# Design review: a nanobody against a DUF6471 domain protein

The surface this nanobody covers spans two helices, and the loop after each, on a DUF6471 domain-containing protein from Pseudomonadota. All structures and binding outcomes here are computational predictions, not measurements.

Target: MAAKGKDWKAKVKGTLKAELKRQGLSYADLAERLSAIGVKDNELNIKNKINRGTFTAIFLFQCLEAIGCRTIHLENL

Starting nanobody: QVQLVESGGGLVQAGGSLRLSCAASGFTVSDVASAWYRQAPGKEREWVAAIYFIFNTTKYADSVKGRFTISRDNAKNTVYLQMNSLKPEDTAVYYCYVVTRREYWGQGTQVTVSA

Numbering runs sequentially along each chain, without an antibody scheme. The nanobody's framework and CDR3 meet the target around R33 to G38, while CDR1 and CDR2 reach F61 to R70. Mutated positions always belong to the nanobody. Each candidate is built from and compared with the baseline, the best design so far.

## Candidate 1

The mutations are I to V at position 51, F to M at 53 and F to Q at 55, all in CDR2. I51 grazes target E65, F53 lies against E65, G68 and R70, and F55 rests on F61.

Modelled against the target, this variant shows a large loss in affinity. No reliable pose emerges, perhaps because two aromatic rings are removed at once.

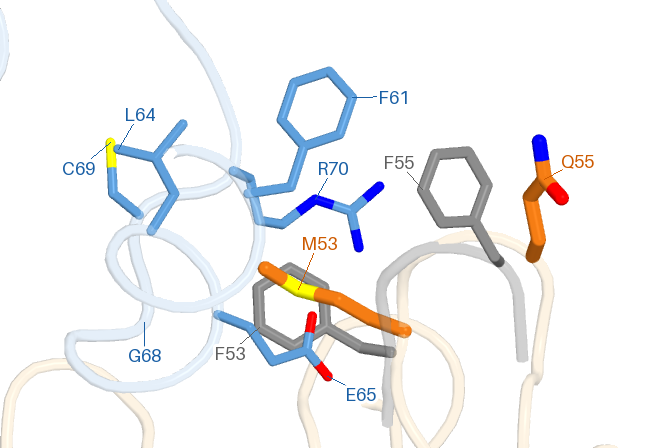
F to M at 53 and F to Q at 55 near target F61, E65 and R70, with old side chains gray, new ones orange and target residues blue. Only one of the repeated predictions is pictured each time, with dashes for its possible hydrogen bonds; the description keeps to bonds found in a majority of the models.

## Candidate 2

I becomes L at position 51, which only brushes target E65.

This sequence is predicted to bind about as tightly as the baseline, which stays. L51 is equally peripheral, and nanobody I54 loses its contact with target F61 at no evident cost.

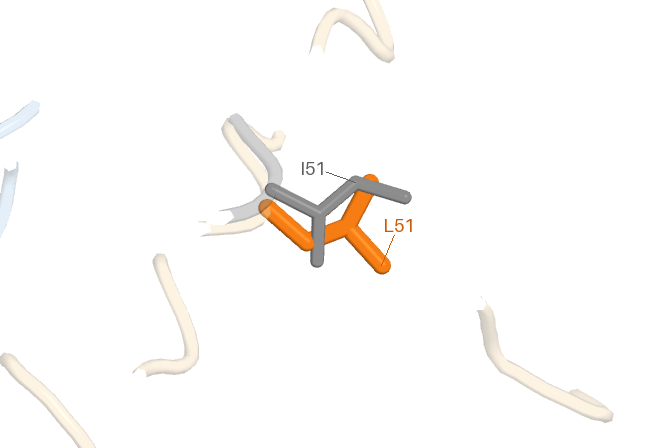
I to L at 51, with no target residue close enough to draw.

## Candidate 3

F becomes D at position 53, where the ring covers target E65, G68 and R70 and the backbone hydrogen-bonds to E65.

According to the model, binding falls sharply, leaving no dependable pose. Aspartate probably gives up the ring's packing while bringing a negative charge near E65.

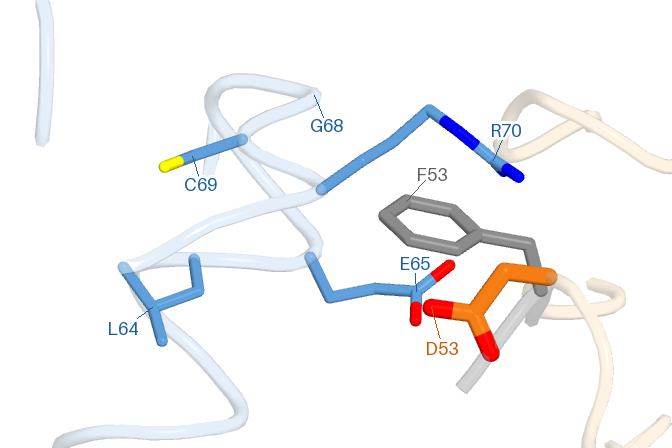
F to D at 53, overlaid on the baseline pose beside target E65, G68 and R70.

## Candidate 4

The mutations are Y to L at position 52, R to K at 101 and R to P at 102. Y52 packs against target I37 and E65 and hydrogen-bonds to the I37 backbone. R101 skims R33, and R102 has no lasting contact.

The combination appears beneficial to predicted binding and becomes the baseline. L52 keeps the packing without the hydrogen bond, K101 reaches target Q23, and nanobody I54 leaves F61. P102 makes no steady contact but might stiffen CDR3. The contacts do not settle which mutation helps.

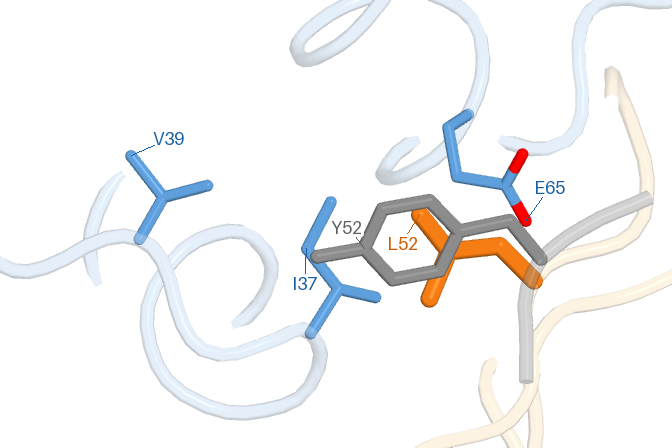
Y to L at 52 beside target I37, V39 and E65.

## Candidate 5

This candidate changes D to P at position 31, A to P at 35 and K to N at 101. D31 forms a salt bridge with target R70, A35 grazes A36, and K101 touches Q23.

Modelled in complex, it is seemingly a much weaker binder, with no settled pose. Losing the bridge may matter, as may proline's strain on the backbone.

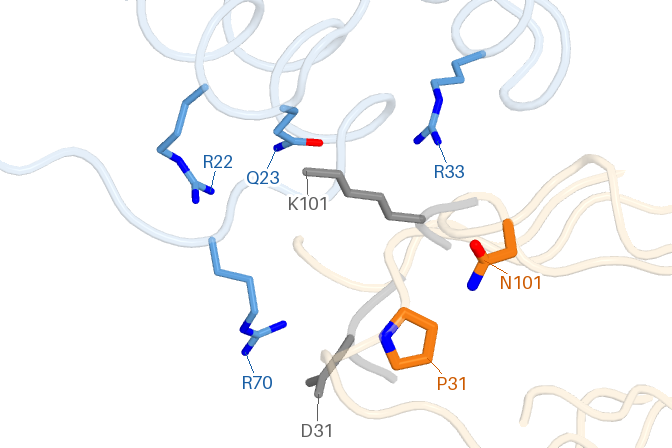
D to P at 31 and K to N at 101, overlaid on the baseline pose with target Q23, R33 and R70.

## Candidate 6

The mutations are S to T at position 30, F to P at 53 and E to L at 103. S30 brushes target R70, F53 spans E65 to R70, and E103 pairs with R33 while sitting near the like-charged E32.

This variant is expected to bind more weakly than the baseline. T30 gains a backbone hydrogen bond to R70 and L103 packs on E32, but P53 keeps only its E65 packing. Proline has no backbone NH to donate, and the lost bond and ring contacts plausibly outweigh the gains.

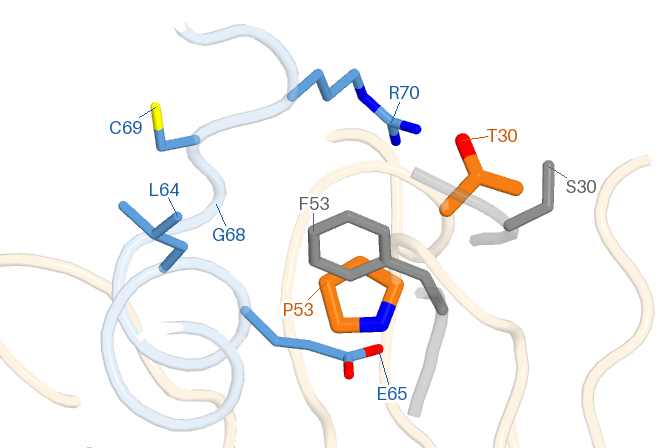
F to P at 53 and S to T at 30 near target E65, G68 and R70.

## Candidate 7

Here A becomes T at position 33, L becomes I at 52, and I becomes D at 54. All three touch target E65, with L52 also on I37 and I54 on L64.

The computed result is a large drop in affinity and no credible pose. A carboxylate between hydrophobic L64 and acidic E65 is one likely cause.

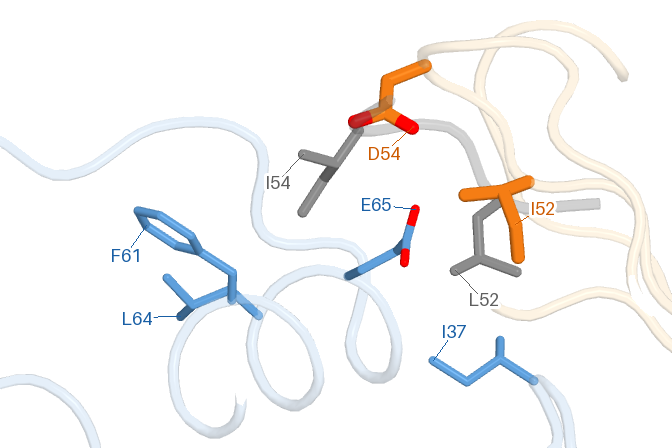
L to I at 52 and I to D at 54 near target I37, L64 and E65.

## Candidate 8

The mutations are A to M at position 35, F to H at 53 and Y to M at 97. A35 grazes target A36, Y97 packs against it, and F53 covers E65, G68 and R70.

This sequence is predicted to bind far more loosely and finds no reliable pose. Both sides of the interface change, so the cause is unclear.

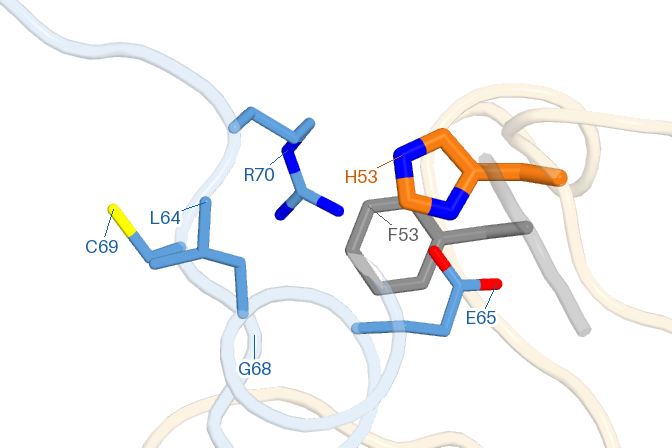
F to H at 53 beside target E65, G68 and R70.

## Candidate 9

This candidate changes A to P at position 33, F to Y at 53 and I to L at 54. Each touches target E65, while F53 also reaches G68 and R70, and I54 reaches L64.

In the model, binding decreases. Y53 keeps the ring's contacts and P33 adds I37, but L54 loses L64 and the nanobody's E103 loses its bridge to R33. The shape of residue 54 may matter as well as its hydrophobicity.

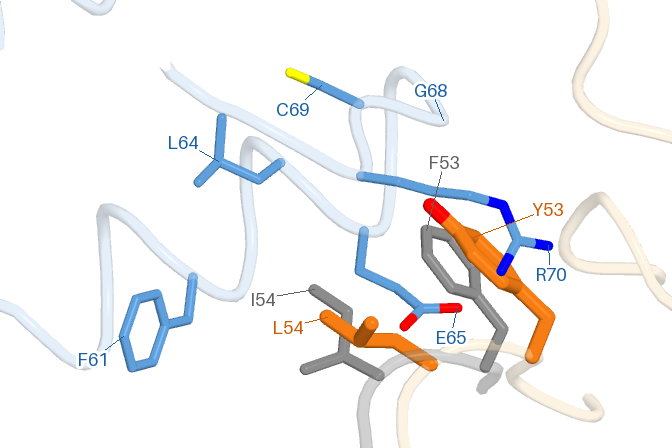
F to Y at 53 and I to L at 54 near target L64, E65 and R70.

## Candidate 10

A becomes K at position 33, which packs against target E65.

The mutation appears severely detrimental to predicted binding, and no dependable pose remains. Although lysine could pair with E65, there is probably too little room for it.

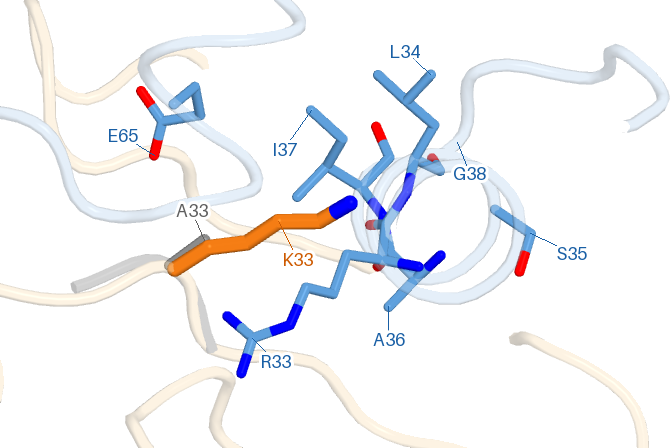
A to K at 33, overlaid on the baseline pose near target A36, I37 and E65.

## Candidate 11

The mutations are D to E at position 31, L to Y at 52 and K to R at 101. D31 bridges to target R70, L52 packs on I37 and E65, and K101 touches Q23.

The modelled variant is seemingly a stronger binder and becomes the baseline. E31 keeps the bridge, Y52 restores the hydrogen bond to I37, and R101 has no steady partner. Nanobody I54 regains F61 and V99 adds A36 and I37, although E103 leaves R33. Closer seating around I37 may explain the gain.

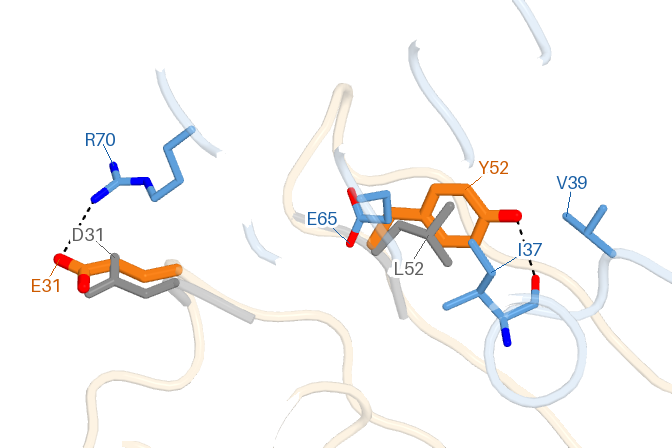
L to Y at 52 and D to E at 31 with target I37, E65 and R70.

## Candidate 12

Y becomes L at position 52 alone, where tyrosine packs on target I37 and E65 and bonds to the I37 backbone.

Binding is expected to be weaker than the baseline's. The hydrogen bond goes, as do the contacts of nanobody I54 with F61 and of V99 with A36 and I37. Tyrosine seems to seat its neighbours, which suggests that candidate 4 gained through its CDR3 mutations, despite the leucine.

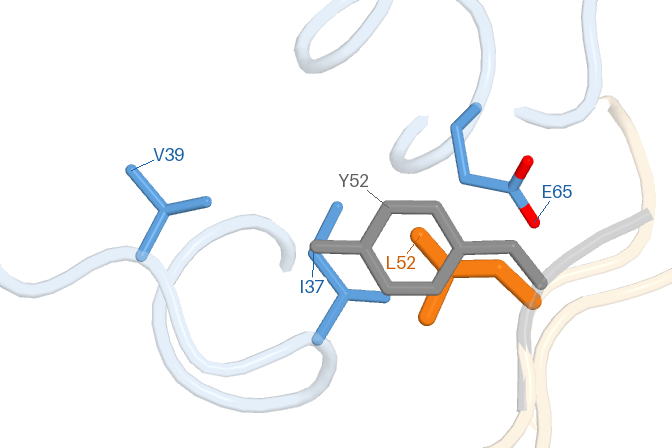
Y to L at 52 beside target I37, V39 and E65.

## Candidate 13

The mutations are A to V at position 33, F to Y at 53 and V to I at 99. A33 and F53 both meet target E65, and V99 sits among R33, A36, I37 and A66.

Computed affinity falls steeply, with no settled pose. Every side chain grows, so crowding is a reasonable guess.

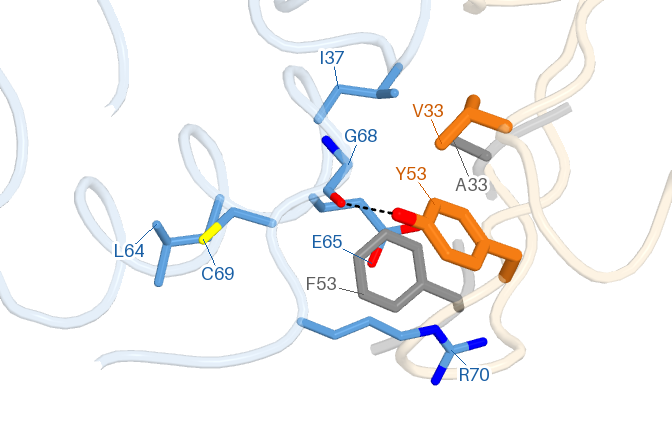
F to Y at 53 and A to V at 33 near target I37, E65 and R70.

## Candidate 14

Here E becomes F at position 31, K becomes H at 59, and T becomes E at 100. E31 bridges to target R70 and K59 bonds to the G38 backbone. T100 touches I67 and bonds to R33 through its own backbone.

This sequence is predicted to bind much more loosely, without a credible pose. F31 cannot form the bridge, H59 may fall short of G38, and E100 could be repelled by E65.

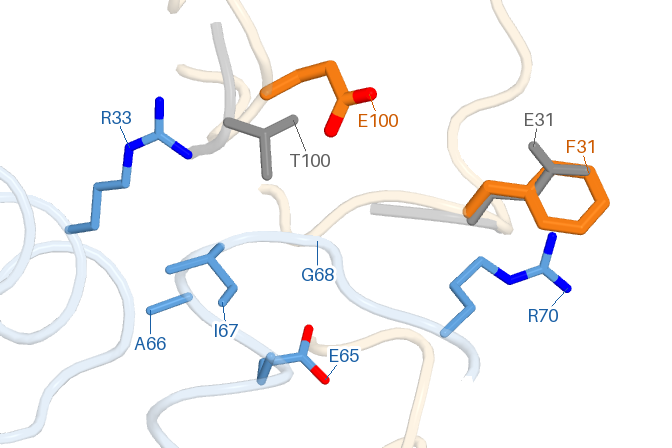
T to E at 100 and E to F at 31, overlaid on the baseline pose with target R33, E65 and R70.

## Candidate 15

The mutations are A to L at position 33, F to V at 53 and V to M at 99. A33 touches target E65, F53 covers E65, G68 and R70, and V99 contacts R33, A36, I37 and A66.

The model indicates a large decrease in binding. L33 shifts to I37, V53 keeps its backbone bond but packs only on R70, and M99 loses A36 and I37. The bridge from nanobody E31 to R70 also breaks, suggesting a poorer fit across the site.

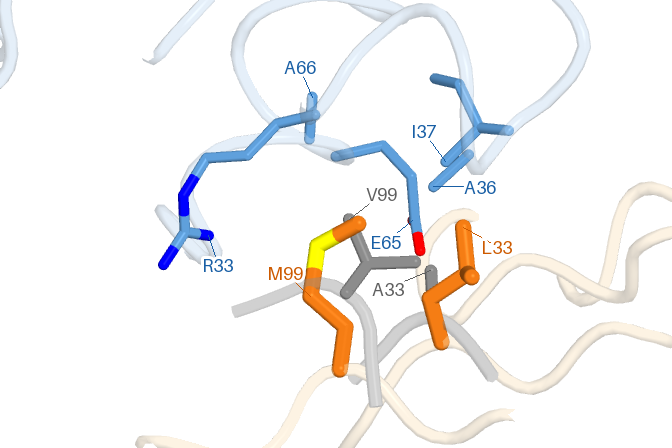
V to M at 99 and A to L at 33 among target R33, A36, I37 and E65.

## Candidate 16

This candidate changes F to W at position 53, F to M at 55 and P to V at 102. F53 spans target E65 to R70, F55 rests on F61, and P102 skims R33.

The set appears strongly detrimental to predicted binding, and no reliable pose forms. Tryptophan may be too bulky, though the other mutations could contribute.

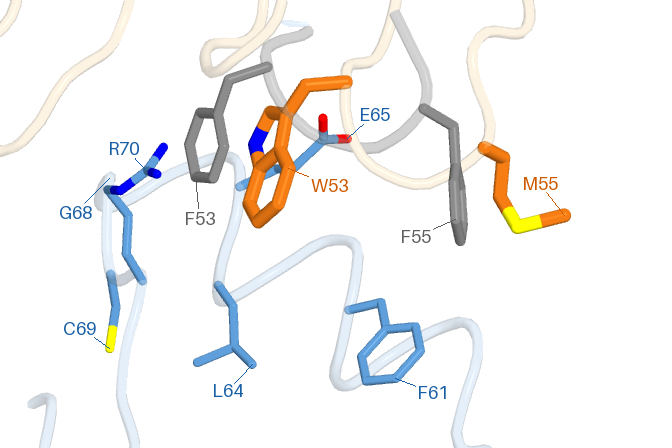
F to W at 53 and F to M at 55 near target F61, E65 and R70.

## Candidate 17

T becomes Q at position 100, which touches target I67 and makes a backbone hydrogen bond to R33.

Modelled in complex, this is seemingly a stronger binder, and it becomes the baseline. Q100 hydrogen-bonds to the backbones of E65 and A66 and packs on G68, while nanobody F53 adds C69. The longer, neutral amide probably caps free carbonyls at the end of the helix.

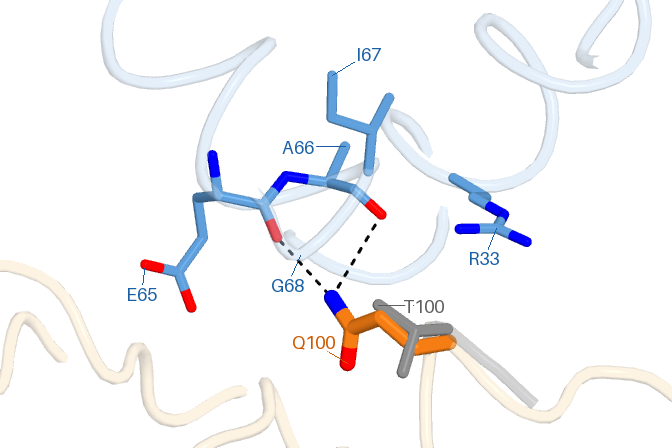
T to Q at 100 with target R33, E65, A66 and G68.

## Candidate 18

E becomes D at position 31, the salt-bridge partner of target R70.

Binding is expected to be on par with the baseline, which is retained. D31 makes the same contacts, so charge seems to matter more than length.

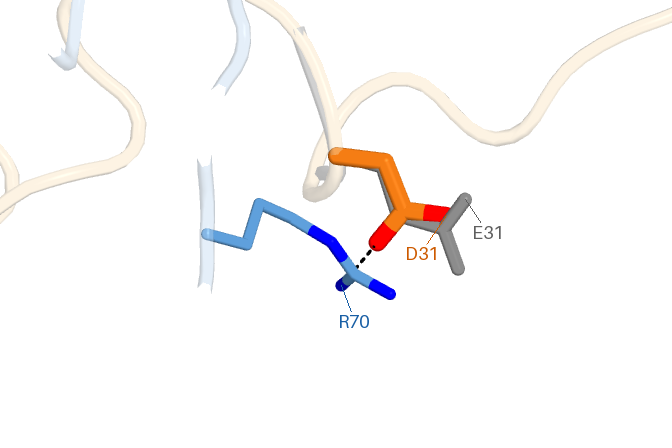
E to D at 31 beside target R70.

## Candidate 19

The mutations are T to S at position 57, Q to T at 100 and P to G at 102. T57 has no lasting contact, Q100 bonds to target E65 and A66, and P102 grazes R33.

The variant shows a predicted loss in affinity. T100 returns to R33, giving up both helix-end bonds, and nanobody F53 loses C69. That reversal could suffice, though glycine may also loosen CDR3.

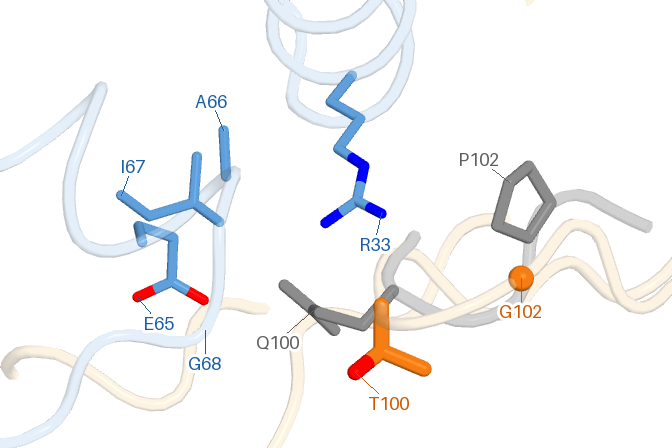
Q to T at 100 and P to G at 102 near target R33, E65 and A66.

## What the predictions favor

The best design is candidate 17, which carries D to E at position 31, T to Q at 100 and R to P at 102. It is predicted to bind far better than the start, with moderate confidence in its interface.

Final nanobody: QVQLVESGGGLVQAGGSLRLSCAASGFTVSEVASAWYRQAPGKEREWVAAIYFIFNTTKYADSVKGRFTISRDNAKNTVYLQMNSLKPEDTAVYYCYVVQRPEYWGQGTQVTVSA

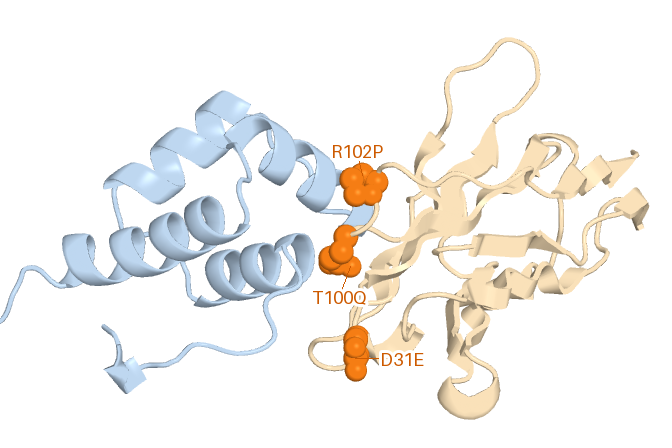
The final complex, with the target pale blue, the nanobody pale orange and side chains that differ from the start as orange spheres.

The predictions favor close packing around target I37 and E65, secured by hydrogen bonds to the target's backbone. Single mutations support Y52 over leucine and Q100 over threonine, while either acid at 31 serves R70. F53, I54 and F55 cover the stretch from F61 to R70, and V99 fits among R33, A36, I37 and A66. Framework Y37 and W47, never varied, rest on the A36 side of the site. P102 is carried along, but its contribution is never isolated.

Position 33 seems to need a small residue, and position 53 phenylalanine. Every candidate altering either is predicted to bind worse, although only K33 and D53 are tested alone. The predictions also caution against acids beside target E65, losing the charge at 31 and enlarging V99, on evidence that comes mostly from combined mutations.